Q: A methionine, flanked by a leucine and a tyrosine, lies at the heart of this site on a bacterial Tyr recombinase domain-containing protein.

The target is: MSKTQPIRQTSQLAEVKKYYLTEHPNPRNYALIILGLNTALRIGDILKITWDMVYDFNTNRYRSHLHLTEQKTKKETMIALNRTAVTALEMLRQNQYPICQNTCLFAGQKDKSSHISRQQAYRIIKKAADYANLPEHISCHSLRKTFGYHAWKNGTPPALLMAIFNHSSYQITKRYLCIEQEDKDDVFCRLNL

The starting minibinder is: NRREFFKQMYRYLMLLQFHLVNLSLAVEDGDSAEAERQTAYWAAEAAEVYEKARDYYLRYGGQ

Predicted structure:
Amino acid sequence: MSKTQPIRQTSQLAEVKKYYLTEHPNPRNYALIILGLNTALRIGDILKITWDMVYDFNTNRYRSHLHLTEQKTKKETMIALNRTAVTALEMLRQNQYPICQNTCLFAGQKDKSSHISRQQAYRIIKKAADYANLPEHISCHSLRKTFGYHAWKNGTPPALLMAIFNHSSYQITKRYLCIEQEDKDDVFCRLNL
Amino acid sequence: NRREFFKQMYRYLMLLQFHLVNLSLAVEDGDSAEAERQTAYWAAEAAEVYEKARDYYLRYGGQ
Repeated sequence: MSKTQPIRQTSQLAEVKKYYLTEHPNPRNYALIILGLNTALRIGDILKITWDMVYDFNTNRYRSHLHLTEQKTKKETMIALNRTAVTALEMLRQNQYPICQNTCLFAGQKDKSSHISRQQAYRIIKKAADYANLPEHISCHSLRKTFGYHAWKNGTPPALLMAIFNHSSYQITKRYLCIEQEDKDDVFCRLNL
Repeated sequence: NRREFFKQMYRYLMLLQFHLVNLSLAVEDGDSAEAERQTAYWAAEAAEVYEKARDYYLRYGGQ
């Protein structure tokens, strides 16, 4: 069955990020990958982000948080913009011309007031995944799953991930954790009471 | 040749900018350890750019 997979190995994740940074330099595509990996947002919400949502044009500083209403859940979310995300945004800002408050981060070539399509976003992600020799089950949703998987592996409680993802039940969040027998074995072996 | 040289240089341009952006943000945050790391990364990549440009000159411009 074709199920969307997270990028589990840090070496593969590094290769995915490397593709648009050094192999085929593209600040917009790099920022798309990095925001997908660092915001826990669905691609539809990422594509709608405008510059005013992340950058304060009055102070010329990045906002500390990205605030938006999710299309799917209609819930408000506030996402702390980490240094990795801000670096990618600044790379994009320095190479995107011209911008104003209403300019989309991921503007199309013809119309800067609109954004690239979901299909184009998929192709951007897939090319980087192919470079990293990832399996064919990589999609736009893979970036969001990658965030959840690595957050969980690094000790984030599932209840907190449920809140971050705005999931209505743990069963939805559980799909993001990708719990395997090795994960269970580690608990038994490490605890050793 | 010239096409290959410019392809090489374009790959370095984004990486050099990446390190400068990280340096700038580290300075704003008062993170001197990160600023030093990014400066060193930038210098290493800049040295590579210099060597490649000099190689191009010696092969096509200085003969």

How do they meet?

A: The binder's first helix surrounds that methionine, target M91, with M14, Q17, F18 and V21. At one end, binder R11 reaches target E23 and P25; at the other, binder D29 and D31 form salt bridges with target R83. All structures and binding outcomes here are computed, not measured. Each design is compared with the template, the best so far.

Q: What does R11->K + M14->Q do?

A: It ranks worse than the start. R11 hydrogen-bonds to the backbone of target E23, and M14 nestles among target L21, P25, P27, Y30 and M91. The variant cannot be placed reliably. Polar glutamine may suit that greasy patch poorly, but either mutation could be responsible.

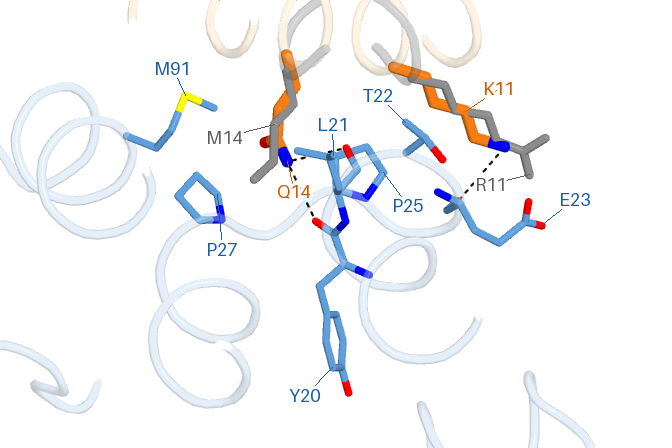
R11->K + M14->Q near target E23, P25 and M91, with old side chains gray, new ones orange and target residues blue. Dashes in these pictures mark polar contacts in a single prediction; the description keeps to bonds found in a majority of the models.

Q: And M14->N + Q17->S?

A: Predicted binding is far weaker, with no trustworthy pose. Both replacements are short and polar, so they plausibly give up M14's hydrophobic contacts and Q17's hydrogen bonds to target Q94 and N95.

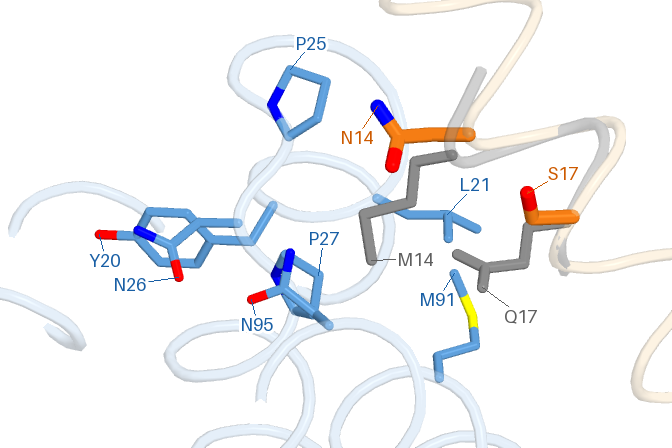
M14->N + Q17->S beside target L21, P27, M91 and N95.

Q: How about M14->F + L25->F?

A: This scores above the start and becomes the template. F14 keeps target L21, P25, P27 and M91 while losing N26 and Y30. L25 touches only target V86 and T87, whereas F25 also reaches Y62, R83 and E90. Broad rings may cover these surfaces better, though neither mutation can take sole credit.

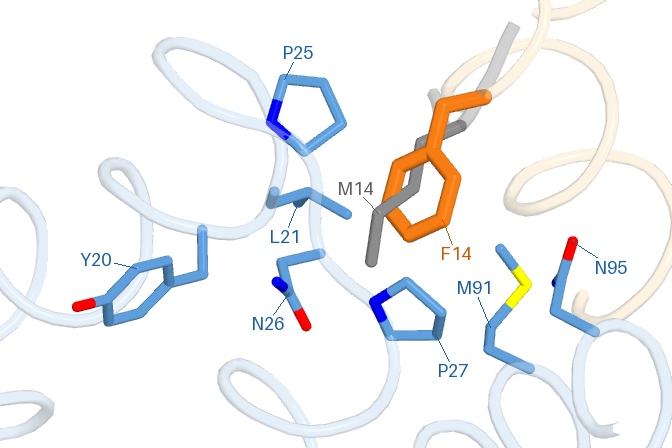
M14->F among target L21, P25, P27 and M91.

Q: What happens with Q63->R?

A: It is predicted to be neutral, so the template stays. Neither side chain makes steady contact with the target from the binder's tail.

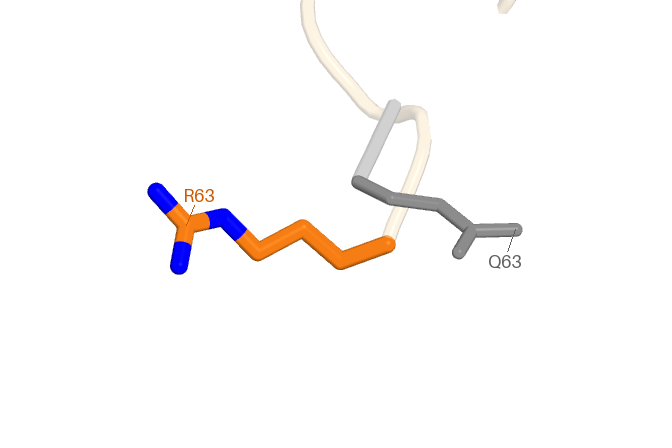
Q63->R, with no target residue near enough to draw.

Q: And F18->Y?

A: It ranks about the same and is not kept. Both rings lie against target L21, Y30, T87 and M91, and the added hydroxyl finds no hydrogen-bond partner on the target.

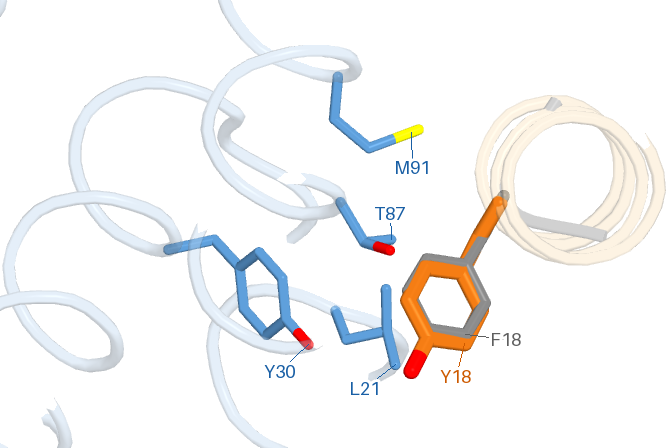
F18->Y against target L21, Y30, T87 and M91.

Q: What about L15->F?

A: Predicted binding is essentially unchanged, and L15 stays. The ring touches target L21 and T22, just as leucine does. Elsewhere, binder R11 regains a hydrogen bond to the target E23 backbone, while binder Q17 loses one to target Q94.

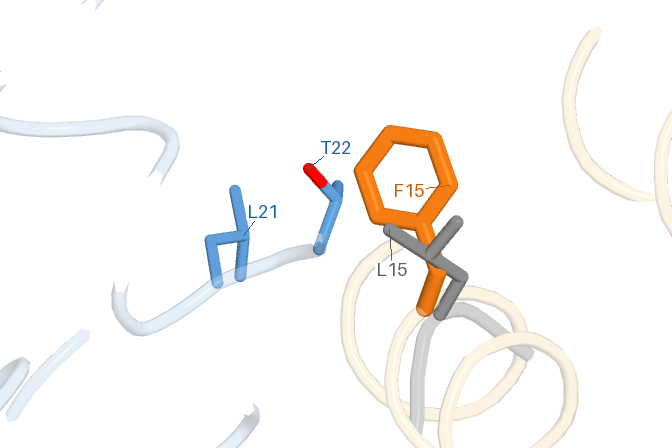
L15->F next to target L21 and T22.

Q: How does V21->G + F25->D fare?

A: It scores far below the template, and its placement is uncertain. Glycine removes the side chain resting on target T87, E90 and M91, and can loosen a helix. Aspartate replaces a broad ring with a negative charge near target E90. Either could be costly.

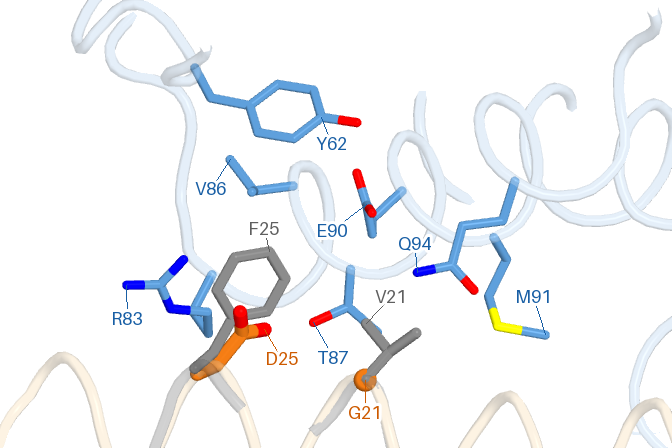
V21->G + F25->D overlaid on the template's pose, near target V86, T87, E90 and M91.

Q: What does F14->H do?

A: It is predicted to be deleterious. Histidine keeps target L21, P25 and M91 and adds a hydrogen bond to the L21 backbone, but loses P27; binder L15 also loses touch with target L21. The new bond apparently fails to repay burying a more polar ring.

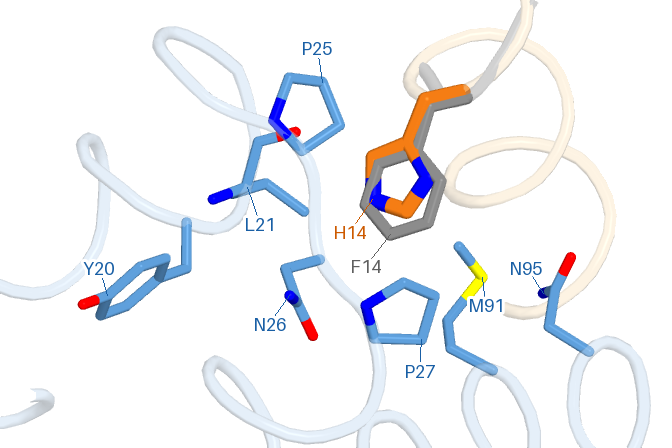
F14->H among target L21, P25, P27 and M91.

Q: And Q17->N?

A: It scores level with the template, which keeps Q17. The shorter amide still touches target M91 and hydrogen-bonds to Q94, suggesting that the lost bond to target N95 is dispensable.

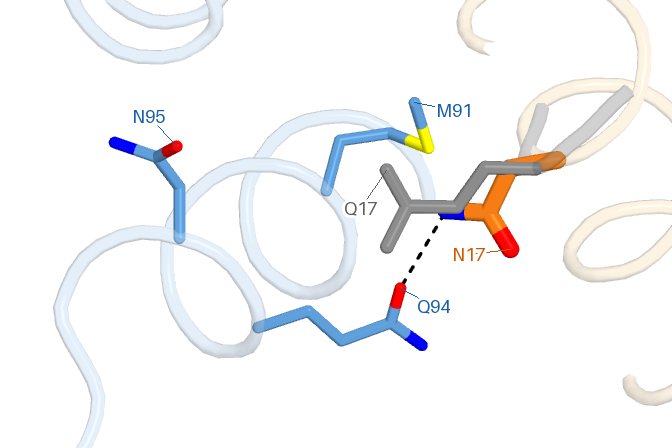
Q17->N facing target M91, Q94 and N95.

Q: What about V49->T?

A: It ranks far better and is carried forward. Neither residue has a steady target contact from this position on the second helix. Binder R11 recovers its hydrogen bond to the target E23 backbone but loses one to target T22 and a salt bridge with E23, while binder N22 loses its bond to target T87. These shifts do not explain so large a gain.

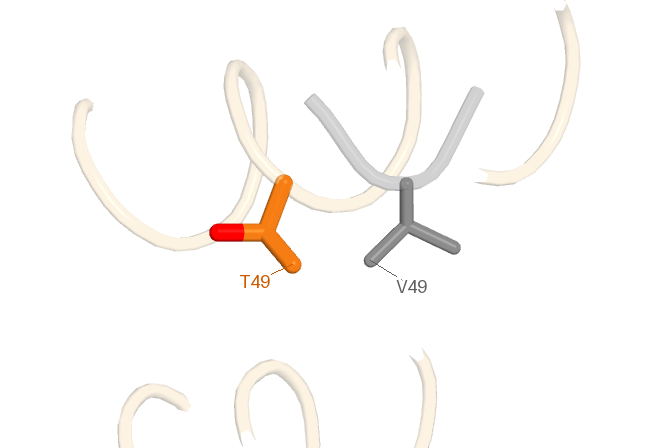
V49->T, with the old binder overlaid on the new pose and no target residue nearby.

Q: How about Y10->M + F14->A?

A: Predicted binding is much weaker than the new template's, and no dependable complex emerges. In the template, Y10 leans on target P25, and F14 covers target L21, P25, P27 and M91. Alanine probably leaves that patch bare, though losing Y10 may contribute.

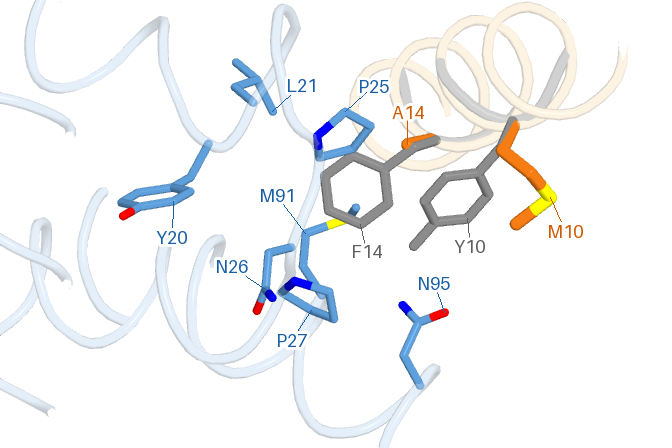
Y10->M + F14->A overlaid on the template's pose, beside target L21, P25, P27 and M91.

Q: And R11->H + F25->Q?

A: The pair ranks far worse, with the binding geometry unresolved. Histidine may not reach the target E23 backbone as arginine does, and glutamine offers less nonpolar surface to target V86 and T87. Their effects cannot be separated.

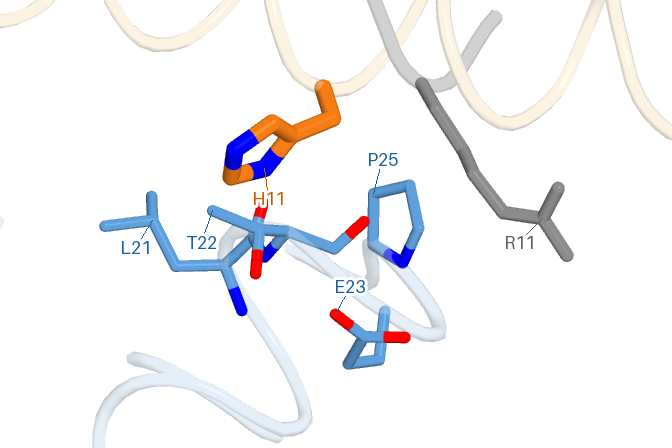
R11->H overlaid on the template's pose, near target T22, E23 and P25.

Q: What happens with K7->E?

A: It is predicted to be strongly deleterious, although neither residue steadily touches the target. Binder R11 switches its hydrogen bond from the backbone of target E23 to that of T22, and binder N22 and F25 even gain contacts, so the contacts give no clear explanation. Reversing the charge might disfavor an approach to acidic target E23.

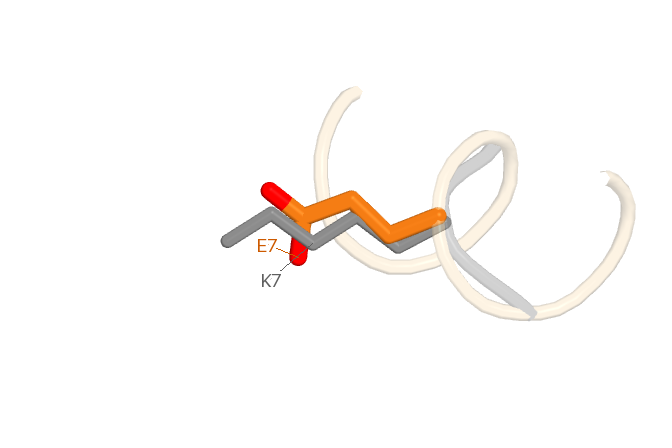
K7->E, with no target residue within drawing range.

Q: What does F25->V do?

A: It scores far below the template. Valine retains target R83 and V86 but loses T87 and E90. New salt bridges, from binder R11 to target E23 and binder E28 to target R61, do not compensate. This position seems to need reach as well as hydrophobicity.

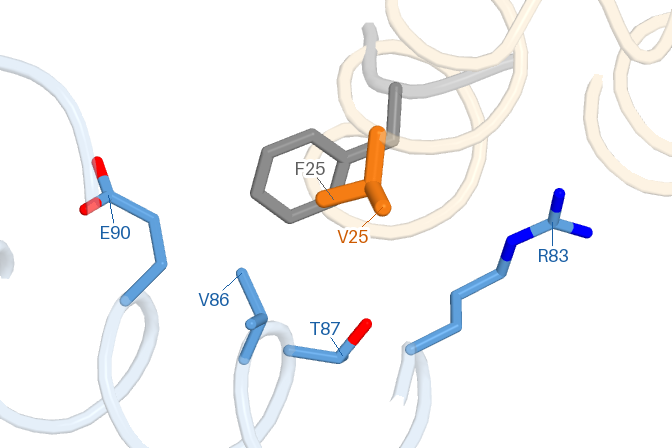
F25->V against target R83, V86, T87 and E90.

Q: And F6->L + S24->R?

A: That design ranks worse. Binder F6, L6 and S24 have no lasting target contacts. R24 forms a salt bridge with target E90 but also approaches positively charged target R93. Repulsion may offset the pairing, or losing F6 may disturb the binder itself.

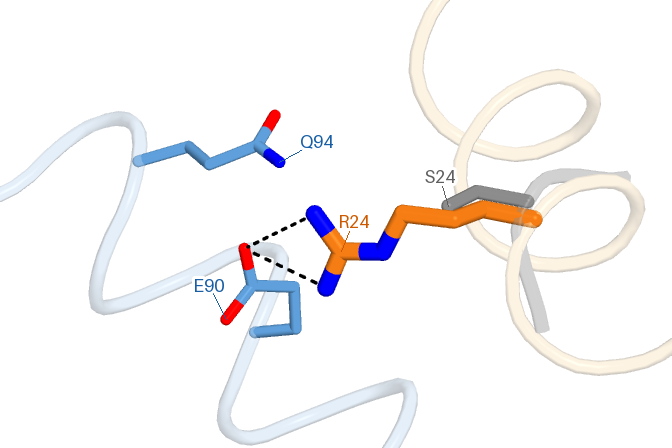
S24->R near target E90 and Q94.

Q: How does F14->M + V21->N fare?

A: Predicted binding is far weaker, without a credible pose. Methionine fits the target's L21 and P25 patch in the starting design, so suspicion falls more on asparagine, which puts a polar amide where valine meets target T87, E90 and M91. The pair does not isolate that effect.

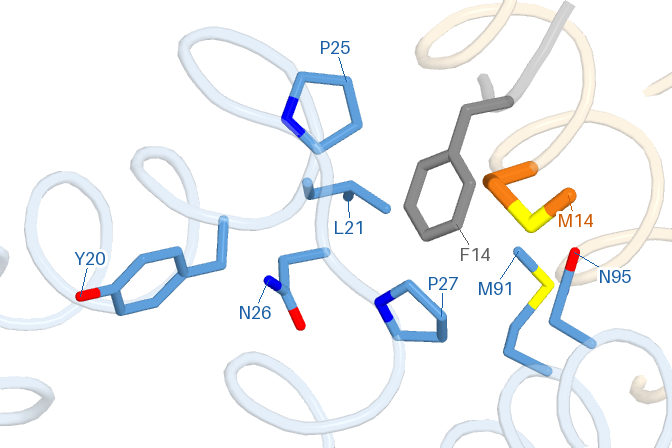
F14->M overlaid on the template's pose, among target L21, P25, P27 and M91.

Q: What about F18->Y + N22->M?

A: It scores below the template. Y18 keeps target L21, T87 and M91 but loses Y30, while M22 rests against target T87, which N22 only grazes. Since F18->Y alone is neutral on an earlier template, methionine or the combination may be the problem.

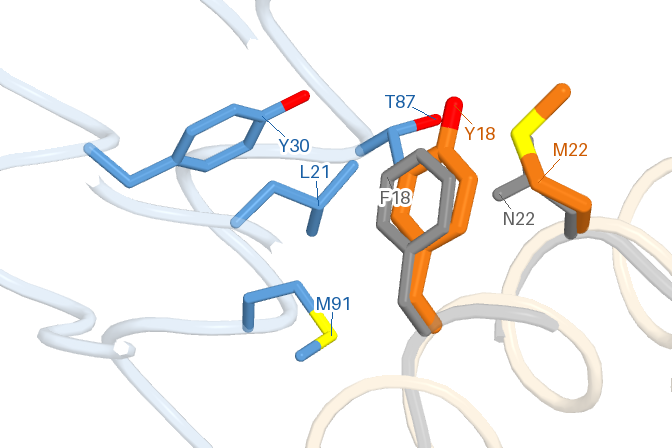
F18->Y + N22->M beside target L21, Y30, T87 and M91.

Q: Which design ranks best overall?

A: The one carrying M14->F + L25->F + V49->T, which ranks far better than the start and has a confidently predicted interface.

Its sequence is: NRREFFKQMYRYLFLLQFHLVNLSFAVEDGDSAEAERQTAYWAAEAAETYEKARDYYLRYGGQ

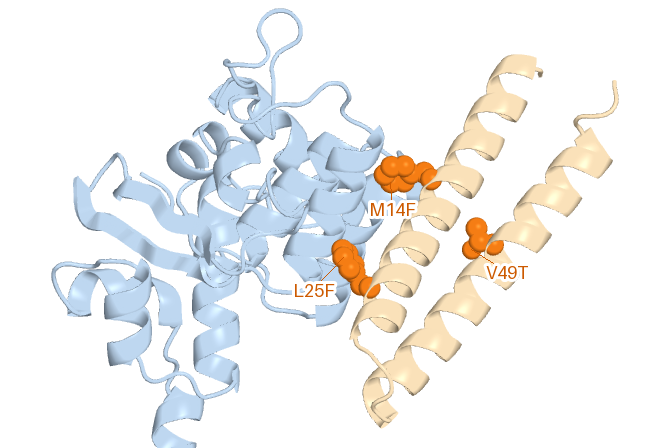
The whole final complex, with the target pale blue, the binder pale orange and side chains that differ from the start as orange spheres.

Q: So what does this target want from a binder?

A: The predictions favor a helix with a continuous hydrophobic face: F14 against target L21, P25 and P27, phenylalanine or tyrosine at binder position 18, nonpolar V21 beside target M91, and a large ring at binder position 25 stretching from target R83 to E90.

Polar contacts frame that face, with binder R11 at the target E23 backbone, an amide at binder position 17 by target Q94, and binder D29 paired with target R83. Away from direct contact, the predictions prefer threonine to valine at binder position 49 and lysine to glutamate at 7, for reasons that remain unclear.

They disfavor small or polar replacements at binder positions 14, 21 and 25, though the evidence for 21 comes only from paired mutations. At 14 and 25, gaining a hydrogen bond or salt bridge does not make up for losing the phenyl ring.